Reshaping a nanobody against a DUF1027 protein

The starting design is a 118-residue nanobody modelled against a DUF1027 domain-containing protein from Bacilli. Every structure and binding outcome here is computed, and none is measured.

Target sequence: MTEPANSAETLHTPAHRVVQLKEDLIQIDDVSYQVVTNHKDGFQADALGDSFVTLLSKYDYIVGDWGFDQLRLRGFYADGHRHANRDQYISTLADYLYEFCNFGCAYFVLAKVPMTPGQQLN

Starting nanobody: QWQLVESGGGLVQAGGSLRLSCTASGFTSEIIFMGWYRQTAGNEREWVAFIFGTGYASYADSVKGRFTISRDNAKNTVYLQMNSLKPEDTAVYYCATLDSDSSGPLSWGQGTPVTVSS

Co-folded model of the target and the binder:
């Protein structure tokens, strides 16, 4: 039997902890990401931690959108990625936003980045 | 309505430098990123570099350390500084943008040819 949906303490313990290293730099599961787009303040670390799944770490980019007031995450590859379908290329982001993030919705884009040289985590 | 105007291509000796520029105008939505692709005859366009509005830049492995992309937000202009050019860099270079407009794929410039002679 679960508490009502308004139990705030449950929502404050995300399944994946998002560590904010700098204003534009975060780490999830020892993978670093830079926030390269933050449209209408769509980036929210706790919500990202709640929605994140480990398989997203394979993508070059992660896009989060609030098209229907719930955070959705979608992975994208850099254009030309060897094993990606064309609809997985980051250049198709506008098509995705058109379909799922009503024009003007809040969203953000994360780019996977390496750690500083000589200080990579495994 | 929108335009992407490229310039800076030409003929250069191996080891030399060129600076490409691309000015965007007429876009009414947020431009998510601007960047450069290149194409040789008989091949698909190859990604070279792009830069987001935040200044985050990303490069193809084949150009890292030699090419630098930068952006002047006041002029809606992106630059590609190409140093230590090699004959394999010979291609038509295309400016590309992705905006938040829901109309679909990348917007492309007309291309500017770059020839690197040995």
């Amino acid at each position: 039997m679960t508490e009502p949906a308004n139990s705030a303490e449950t929502l404050h313990t995300p399944a994946h902890r998002v560590v904010q290293l700098k204003e534009d730099l975060i780490q999830i599961d020892d993978v670093s990401y830079q926030v390269v787009t933050n449209h209408k303040d769509g980036f929210q670390a706790d919500a990202l931690g709640d929605s994140f799944v480990t398989l997203l770490s394979k993508y070059d980019y992660i896009v989060g959108d609030w098209g229907f007031d719930q955070l959705r995450l979608r992975g994208f590859y850099a254009d030309g990625h060897r094993h990606a379908n064309r609809d997985q290329y980051i250049s198709t982001l506008a098509d995705y936003l058109y379909e799922f993030c009503n024009f003007g919705c809040a969203y953000f884009v994360l780019a996977k980045v390496p750690m500083t040289p000589g200080q990579q985590l495994n | 309505q929108w335009q992407l105007v490229e310039s800076g291509g030409g003929l250069v000796q191996a080891g030399g430098s060129l600076r490409l520029s691309c000015t965007a105008s007429g876009f009414t939505s947020e431009i998510i990123f601007m960047g450069w692709y290149r194409q040789t005859a008989g091949n698909e366009r190859e990604w070279v570099a792009f830069i987001f509005g935040t200044g985050y830049a990303s490069y193809a492995d084949s150009v890292k350390g030699r090419f630098t992309i930068s952006r002047d937000n006041a002029k809606n202009t992106v630059y590609l500084q190409m140093n230590s050019l090699k004959p394999e860099d010979t291609a038509v270079y295309y400016c590309a943008t992705l905006d938040s407009d829901s109309s679909g794929p990348l917007s492309w410039g007309q291309g500017t040819p770059v020839t690197v002679s040995s």

Numbering runs sequentially along each chain, with no antibody scheme. The nanobody sits across strands, a helix and nearby loops of the target. In its CDR2 loop, Phe50, Phe52, Thr54 and Tyr56 cover the strands around target Val36 and Tyr61. In CDR1, Glu30 hydrogen-bonds to target His39, while Ile32 and Phe33 meet target Leu93 and Ile90. In CDR3, Leu98 and Leu106 lie along the target's Ser91 to Ala94 stretch. Framework Tyr37 hydrogen-bonds to target Asp79.

Every swap is made in the nanobody, and each mutant is built on and compared with the current lead, the best design so far.

Problem: Tyr56 rests on target Gln34, Val36, Ala111 and Val113. Does Tyr56→Glu weaken or strengthen predicted binding?

Solution: It weakens it, and the mutant has no reliable pose. A charged carboxylate is probably a poor substitute for a ring on this largely nonpolar patch.

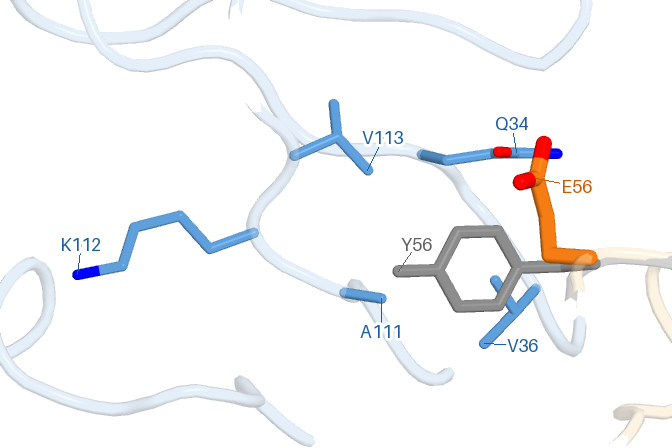
Tyr56→Glu laid onto the earlier pose, with the old side chain gray, the new one orange, and target Gln34, Val36, Ala111 and Val113 blue. In every panel, a dashed line is a polar contact in that particular model; the text goes by what most predictions agree on, which may be fewer bonds.

Problem: Leu98 touches Leu93 and Ala94 on the target helix. Is Leu98→Trp a favourable change?

Solution: No, it is predicted to be unfavourable. The nanobody's placement becomes uncertain, perhaps because the indole is too bulky for the space beside the helix.

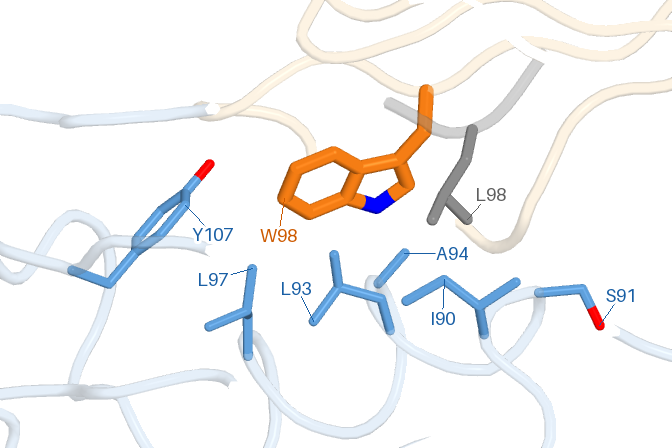
Leu98→Trp beside target Ser91, Leu93 and Ala94.

Problem: Thr54 touches target Val36, and Leu98 meets target Leu93 and Ala94. Is Thr54→Ser with Leu98→Phe an improvement over the current lead?

Solution: No, it is a predicted step backward, with no trustworthy pose. A ring at position 98 may again fit badly, but the two swaps cannot be separated.

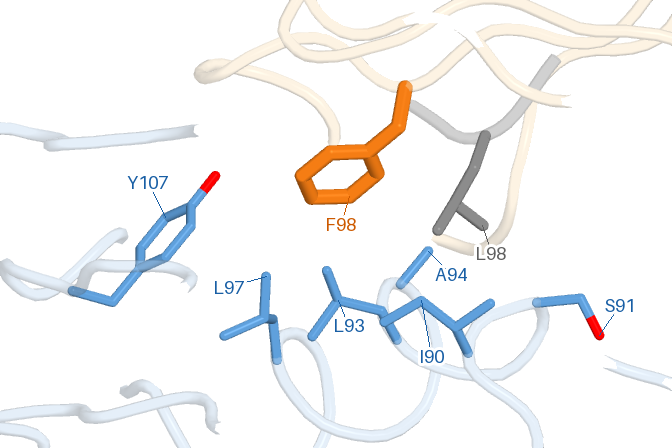
Leu98→Phe beside target Leu93, Ala94 and Leu97.

Problem: Thr54 sits against Val36 on a target strand. How would Thr54→Met change engagement with the target?

Solution: It weakens modelled engagement and leaves the binding mode unclear. A long side chain may be hard to accommodate so close to the strand.

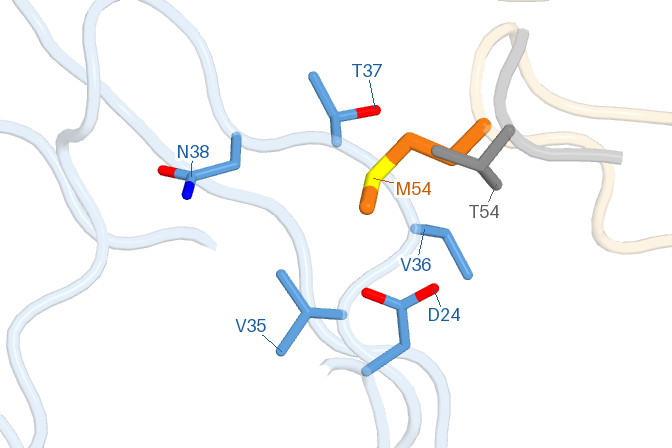
Thr54→Met laid onto the earlier pose, near target Val35, Val36 and Thr37.

Problem: Pro105, in CDR3, only grazes target Asp95. Does Pro105→Gly leave binding unchanged?

Solution: No, predicted binding rises sharply, and this mutant becomes the current lead. Gly105 merely brushes target Ser91 and Asp95, and Leu98 loses its contact with target Leu93, so the contacts do not explain the gain. Removing proline's rigid ring may let the loop settle better.

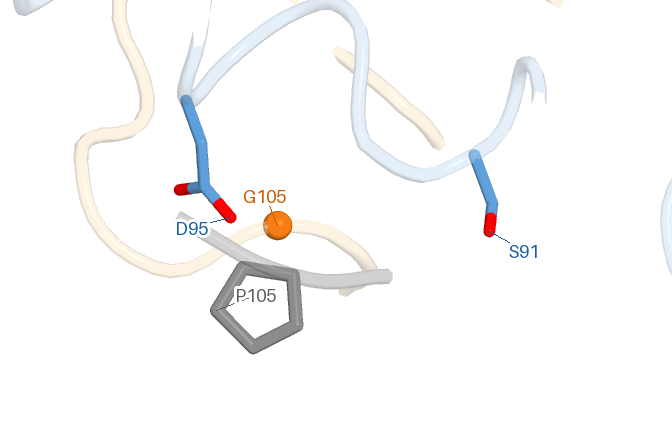
Pro105→Gly near target Ser91 and Asp95.

Problem: With Gly105 in place, Tyr56 still covers target Gln34, Val36, Ala111 and Val113. Does Tyr56→Glu weaken or strengthen binding in this setting?

Solution: It greatly weakens predicted binding. Glu56 keeps only target Val36, although Tyr37 gains packing against target Asp79. Uncovering the rest of the patch is the likely cost.

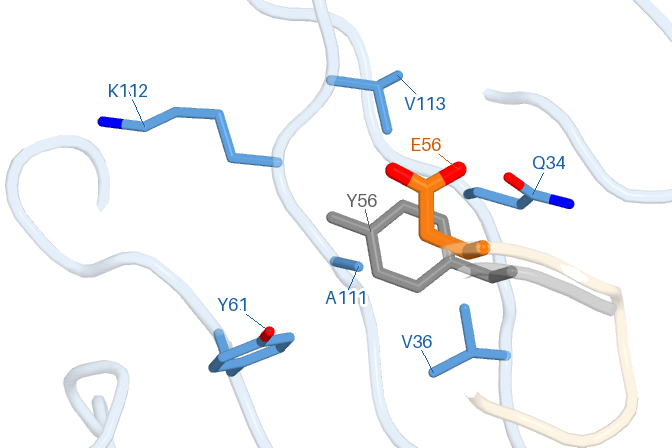
Tyr56→Glu among target Gln34, Val36, Ala111 and Val113.

Problem: Ile32 touches target Leu93, and Leu98 now rests on target Ser91 and Ala94. Is Ile32→Val with Leu98→Asn favourable?

Solution: No, the prediction is strongly unfavourable, and no dependable pose emerges. One swap trims a nonpolar side chain and the other adds polarity, so either could loosen packing on the helix.

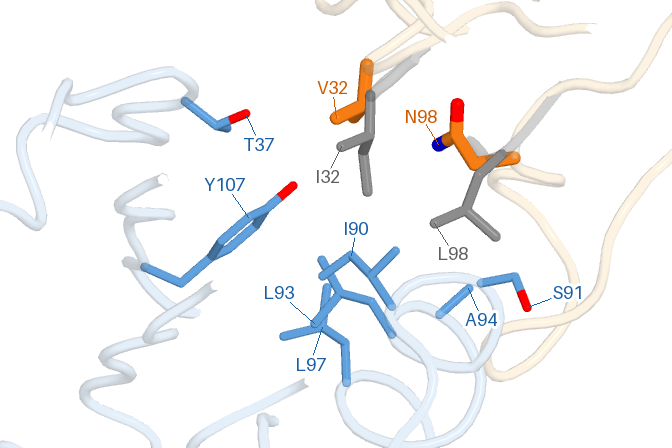
Ile32→Val and Leu98→Asn laid onto the earlier pose, near target Ser91, Leu93 and Ala94.

Problem: Phe52 lies against target Val36 and Tyr61, while Ser100 in CDR3 just reaches target Tyr107. Does Phe52→Tyr with Ser100→Arg improve on the current lead?

Solution: No, it is a large predicted step backward, with an uncertain pose. The added hydroxyl, the long charged arginine or both could be responsible.

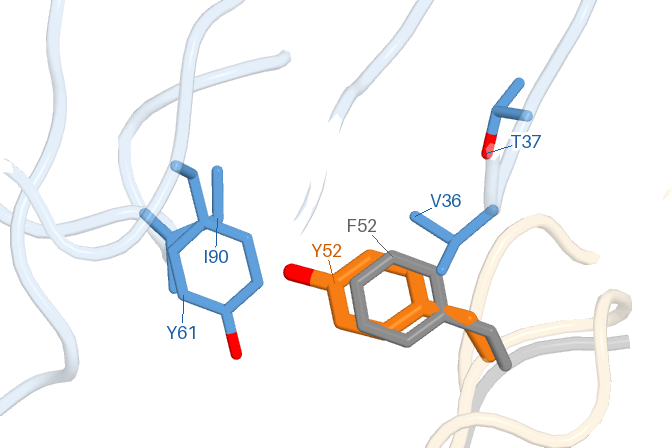
Phe52→Tyr laid onto the earlier pose, near target Val36 and Tyr61.

Problem: Ile32 meets target Leu93, and Leu98 meets target Ser91 and Ala94. How would Ile32→Gln with Leu98→Ile change engagement?

Solution: Computed engagement is much weaker, and the nanobody cannot be placed with confidence. A polar amide may suit target Leu93 poorly, or isoleucine's branch near the backbone may disturb the fit.

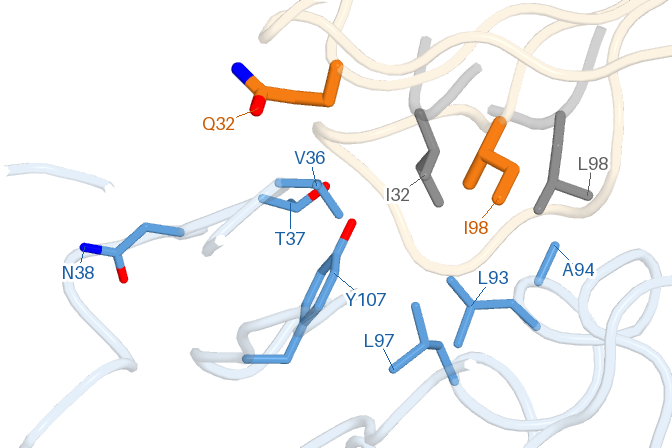
Ile32→Gln and Leu98→Ile near target Thr37, Leu93 and Ala94.

Problem: Thr54 contacts target Val36, and Ser103 in CDR3 contacts target Tyr98. Is Thr54→Ser with Ser103→Gly predicted to be an improvement?

Solution: No, it is roughly equal, and neither swap is kept. Ser54 still touches target Val36 and adds a hydrogen bond to its backbone. Gly103 leaves target Tyr98 and only skims target Asp95. A gain and a loss may cancel, or both may matter little.

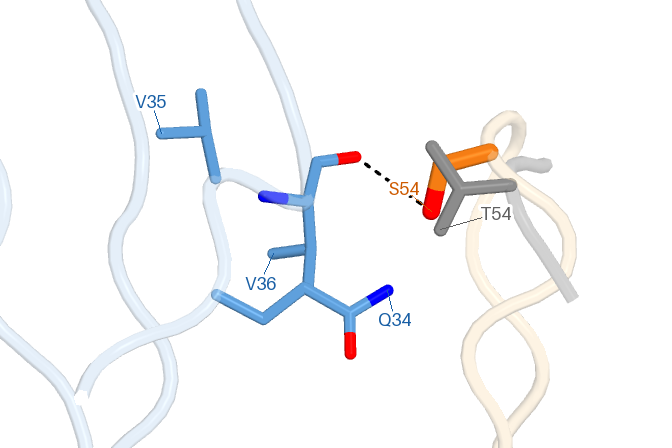
Thr54→Ser beside target Gln34, Val35 and Val36.

Problem: Ser100 has a glancing contact with target Tyr107, and Ser103 rests on target Tyr98. Does Ser100→Tyr with Ser103→Arg leave binding unchanged?

Solution: No, predicted binding goes up, and both swaps join Gly105 in the current lead. Tyr100 nestles against target Leu97 and Tyr107 and hydrogen-bonds to the backbone of target Cys101. Arg103 stays on target Tyr98. Elsewhere, Leu98 regains target Leu93, Tyr37 presses against target Asp79, and the nanobody's Gly104 backbone hydrogen-bonds to target Asp95. Tyrosine plausibly fills space that serine cannot reach, though the credit belongs to the pair.

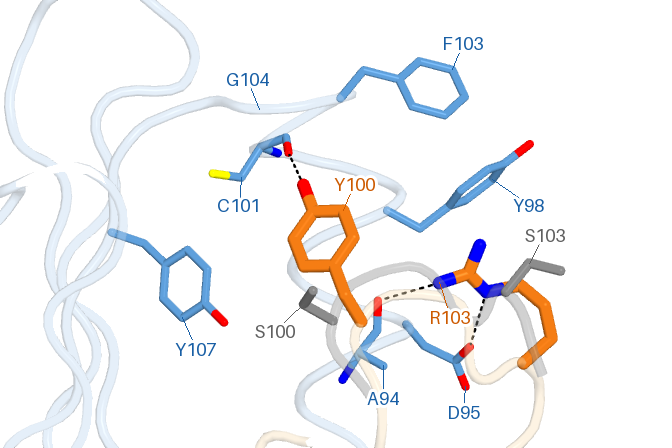
Ser100→Tyr and Ser103→Arg near target Asp95, Tyr98, Cys101 and Tyr107.

Problem: Phe52 contacts target Val36 and Tyr61, and Arg103 lies on target Tyr98. Does Phe52→Arg with Arg103→Tyr weaken or strengthen binding?

Solution: It sharply weakens predicted binding, leaving no convincing pose. Putting a charge against the nonpolar strand surface is a plausible cause, but the swap at 103 may contribute.

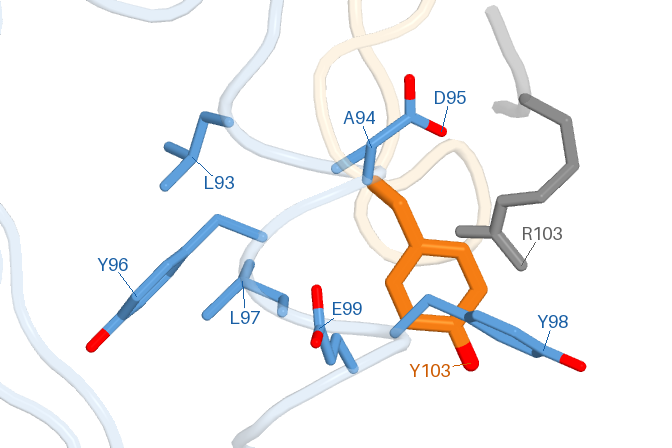
Arg103→Tyr laid onto the earlier pose, near target Asp95 and Tyr98.

Problem: Tyr100 engages target Leu97, Tyr107 and the Cys101 backbone, while Leu106 touches target Ser91. Is Tyr100→Val with Leu106→Gln a favourable change?

Solution: No, it is computed to be very unfavourable. Val100 retains only target Tyr107, Gln106 still touches target Ser91, and Tyr37 loses its packing against target Asp79. Valine lacks tyrosine's reach and hydroxyl, which may explain the drop, although glutamine could share the blame.

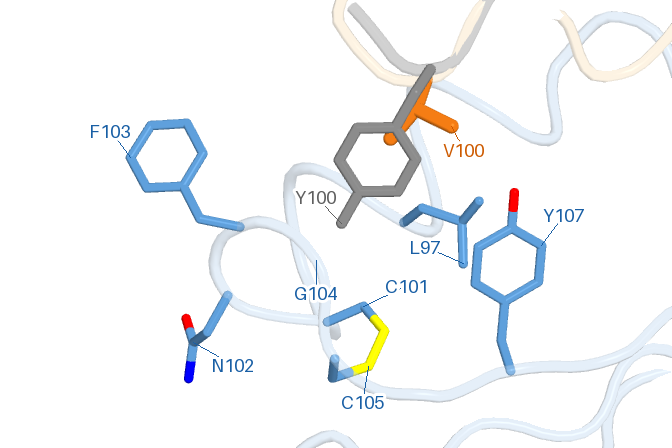
Tyr100→Val near target Leu97, Cys101 and Tyr107.

Problem: The Phe52 ring sits against target Val36 and Tyr61. Is Phe52→Leu an improvement over the current lead?

Solution: No, it is a major step backward in the prediction, and the pose is unreliable. Leucine is also nonpolar, so the site probably depends on the ring's size and flat shape.

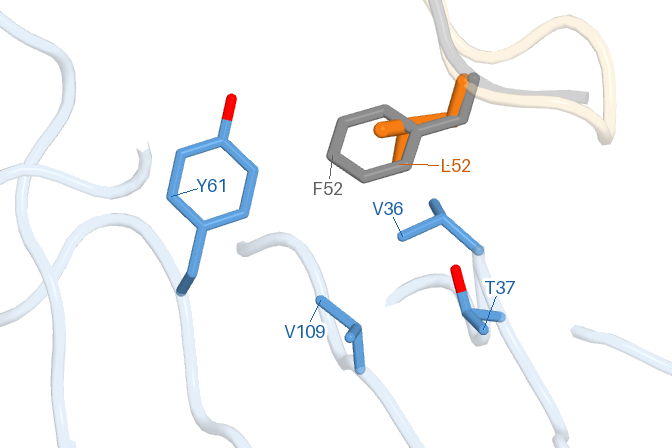
Phe52→Leu laid onto the earlier pose, near target Val36, Tyr61 and Val109.

Problem: Phe52 touches target Val36 and Tyr61, and the nanobody's Gly104 backbone hydrogen-bonds to target Asp95. How would Phe52→Asn with Gly104→Lys change engagement?

Solution: It greatly weakens modelled engagement, with no clear binding mode. Losing the ring and restricting the glycine's backbone could each be costly.

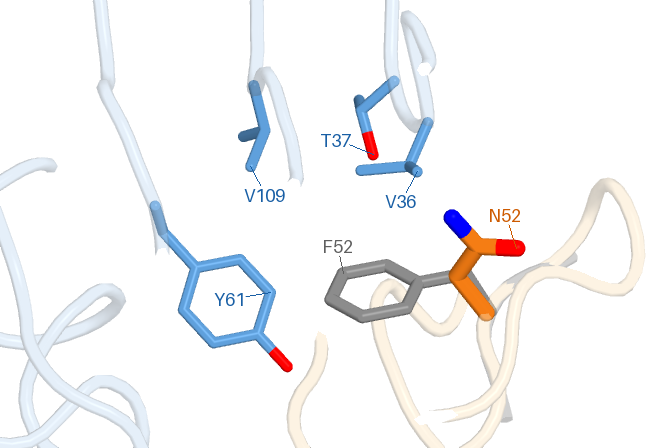
Phe52→Asn near target Val36, Tyr61 and Val109.

Problem: Tyr56 now covers target Gln34, Val36 and Ala111, and Leu98 meets target Ser91, Leu93 and Ala94. Is Tyr56→Gln with Leu98→Trp predicted to improve on the current lead?

Solution: No, it falls far behind, and its placement is doubtful. Both positions have already fared poorly in single swaps, so lost strand coverage and crowding at the helix are both plausible.

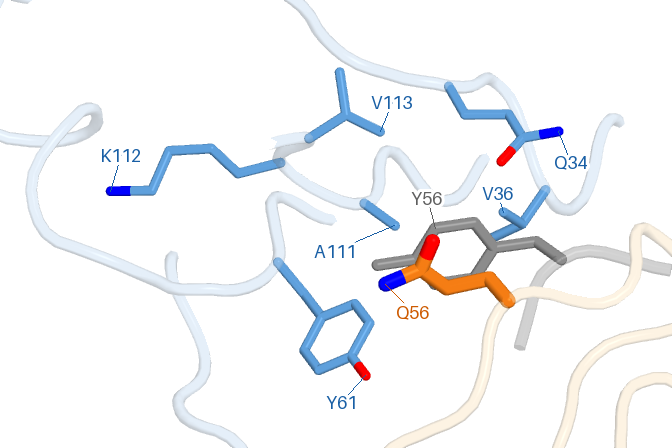
Tyr56→Gln near target Gln34, Val36 and Ala111.

Problem: The nanobody's Gly104 hydrogen-bonds to target Asp95 through its backbone. Does Gly104→Tyr leave binding unchanged?

Solution: No, predicted binding goes down. Tyr104 only brushes target Asp95, and the hydrogen bond is gone. Glycine probably permits a backbone shape that lines up this bond.

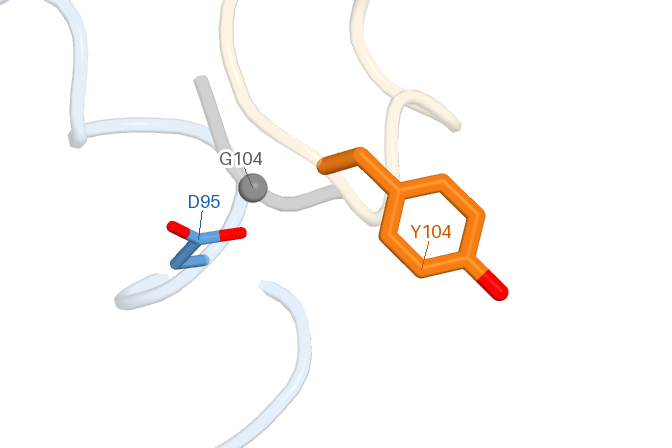
Gly104→Tyr beside target Asp95.

Problem: Phe52 rests against target Val36 and Tyr61. Does Phe52→Tyr on its own weaken or strengthen binding?

Solution: It greatly weakens predicted binding. Tyr52 still touches target Val36 but trades packing against target Tyr61 for a hydrogen bond to it. The hydroxyl may shift the ring or be costly to bury, and the new bond apparently does not compensate.

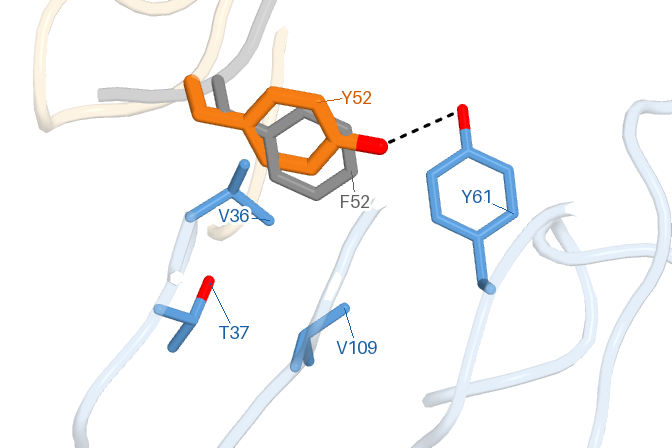
Phe52→Tyr near target Val36, Tyr61 and Val109.

The best design overall carries Ser100→Tyr, Ser103→Arg and Pro105→Gly, all in CDR3. It is predicted to be far better than the start, with a confidently modelled interface. In that model, framework Glu44 forms a salt bridge with target Arg86, Trp47 meets target Ala78, Phe50 now lies on target Ile90, and Ser58 hydrogen-bonds to target Tyr61.

Final nanobody: QWQLVESGGGLVQAGGSLRLSCTASGFTSEIIFMGWYRQTAGNEREWVAFIFGTGYASYADSVKGRFTISRDNAKNTVYLQMNSLKPEDTAVYYCATLDYDSRGGLSWGQGTPVTVSS

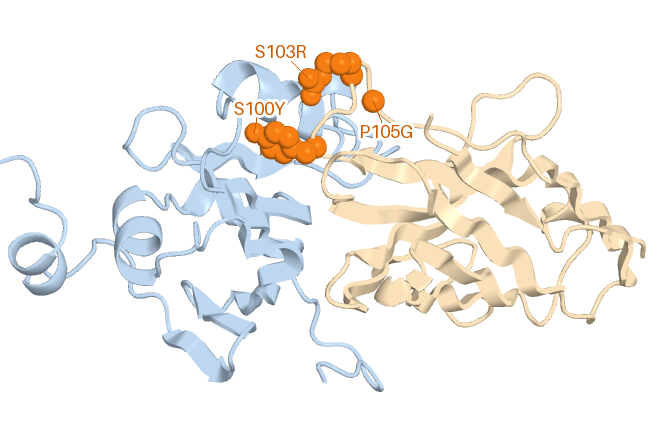
The whole final complex, with the target pale blue, the nanobody pale orange and the side chains that differ from the start as orange spheres.

On this target's strands, the predictions favour aromatic packing: binder Phe52 against target Val36 and Tyr61, and binder Tyr56 over target Gln34, Val36 and Ala111. Between them, position 54 suits a small side chain, threonine or possibly serine. Along the target helix, they favour keeping binder Leu98 and, less certainly, Ile32 and Leu106, which change only alongside other swaps. CDR3 does best with glycines at 104 and 105 and with Tyr100 and Arg103 together, reaching target Leu97, Tyr98 and Tyr107. The predictions argue against replacing Phe52, even with tyrosine or leucine, and against glutamate at 56, methionine at 54 and bulky rings at 98 or 104.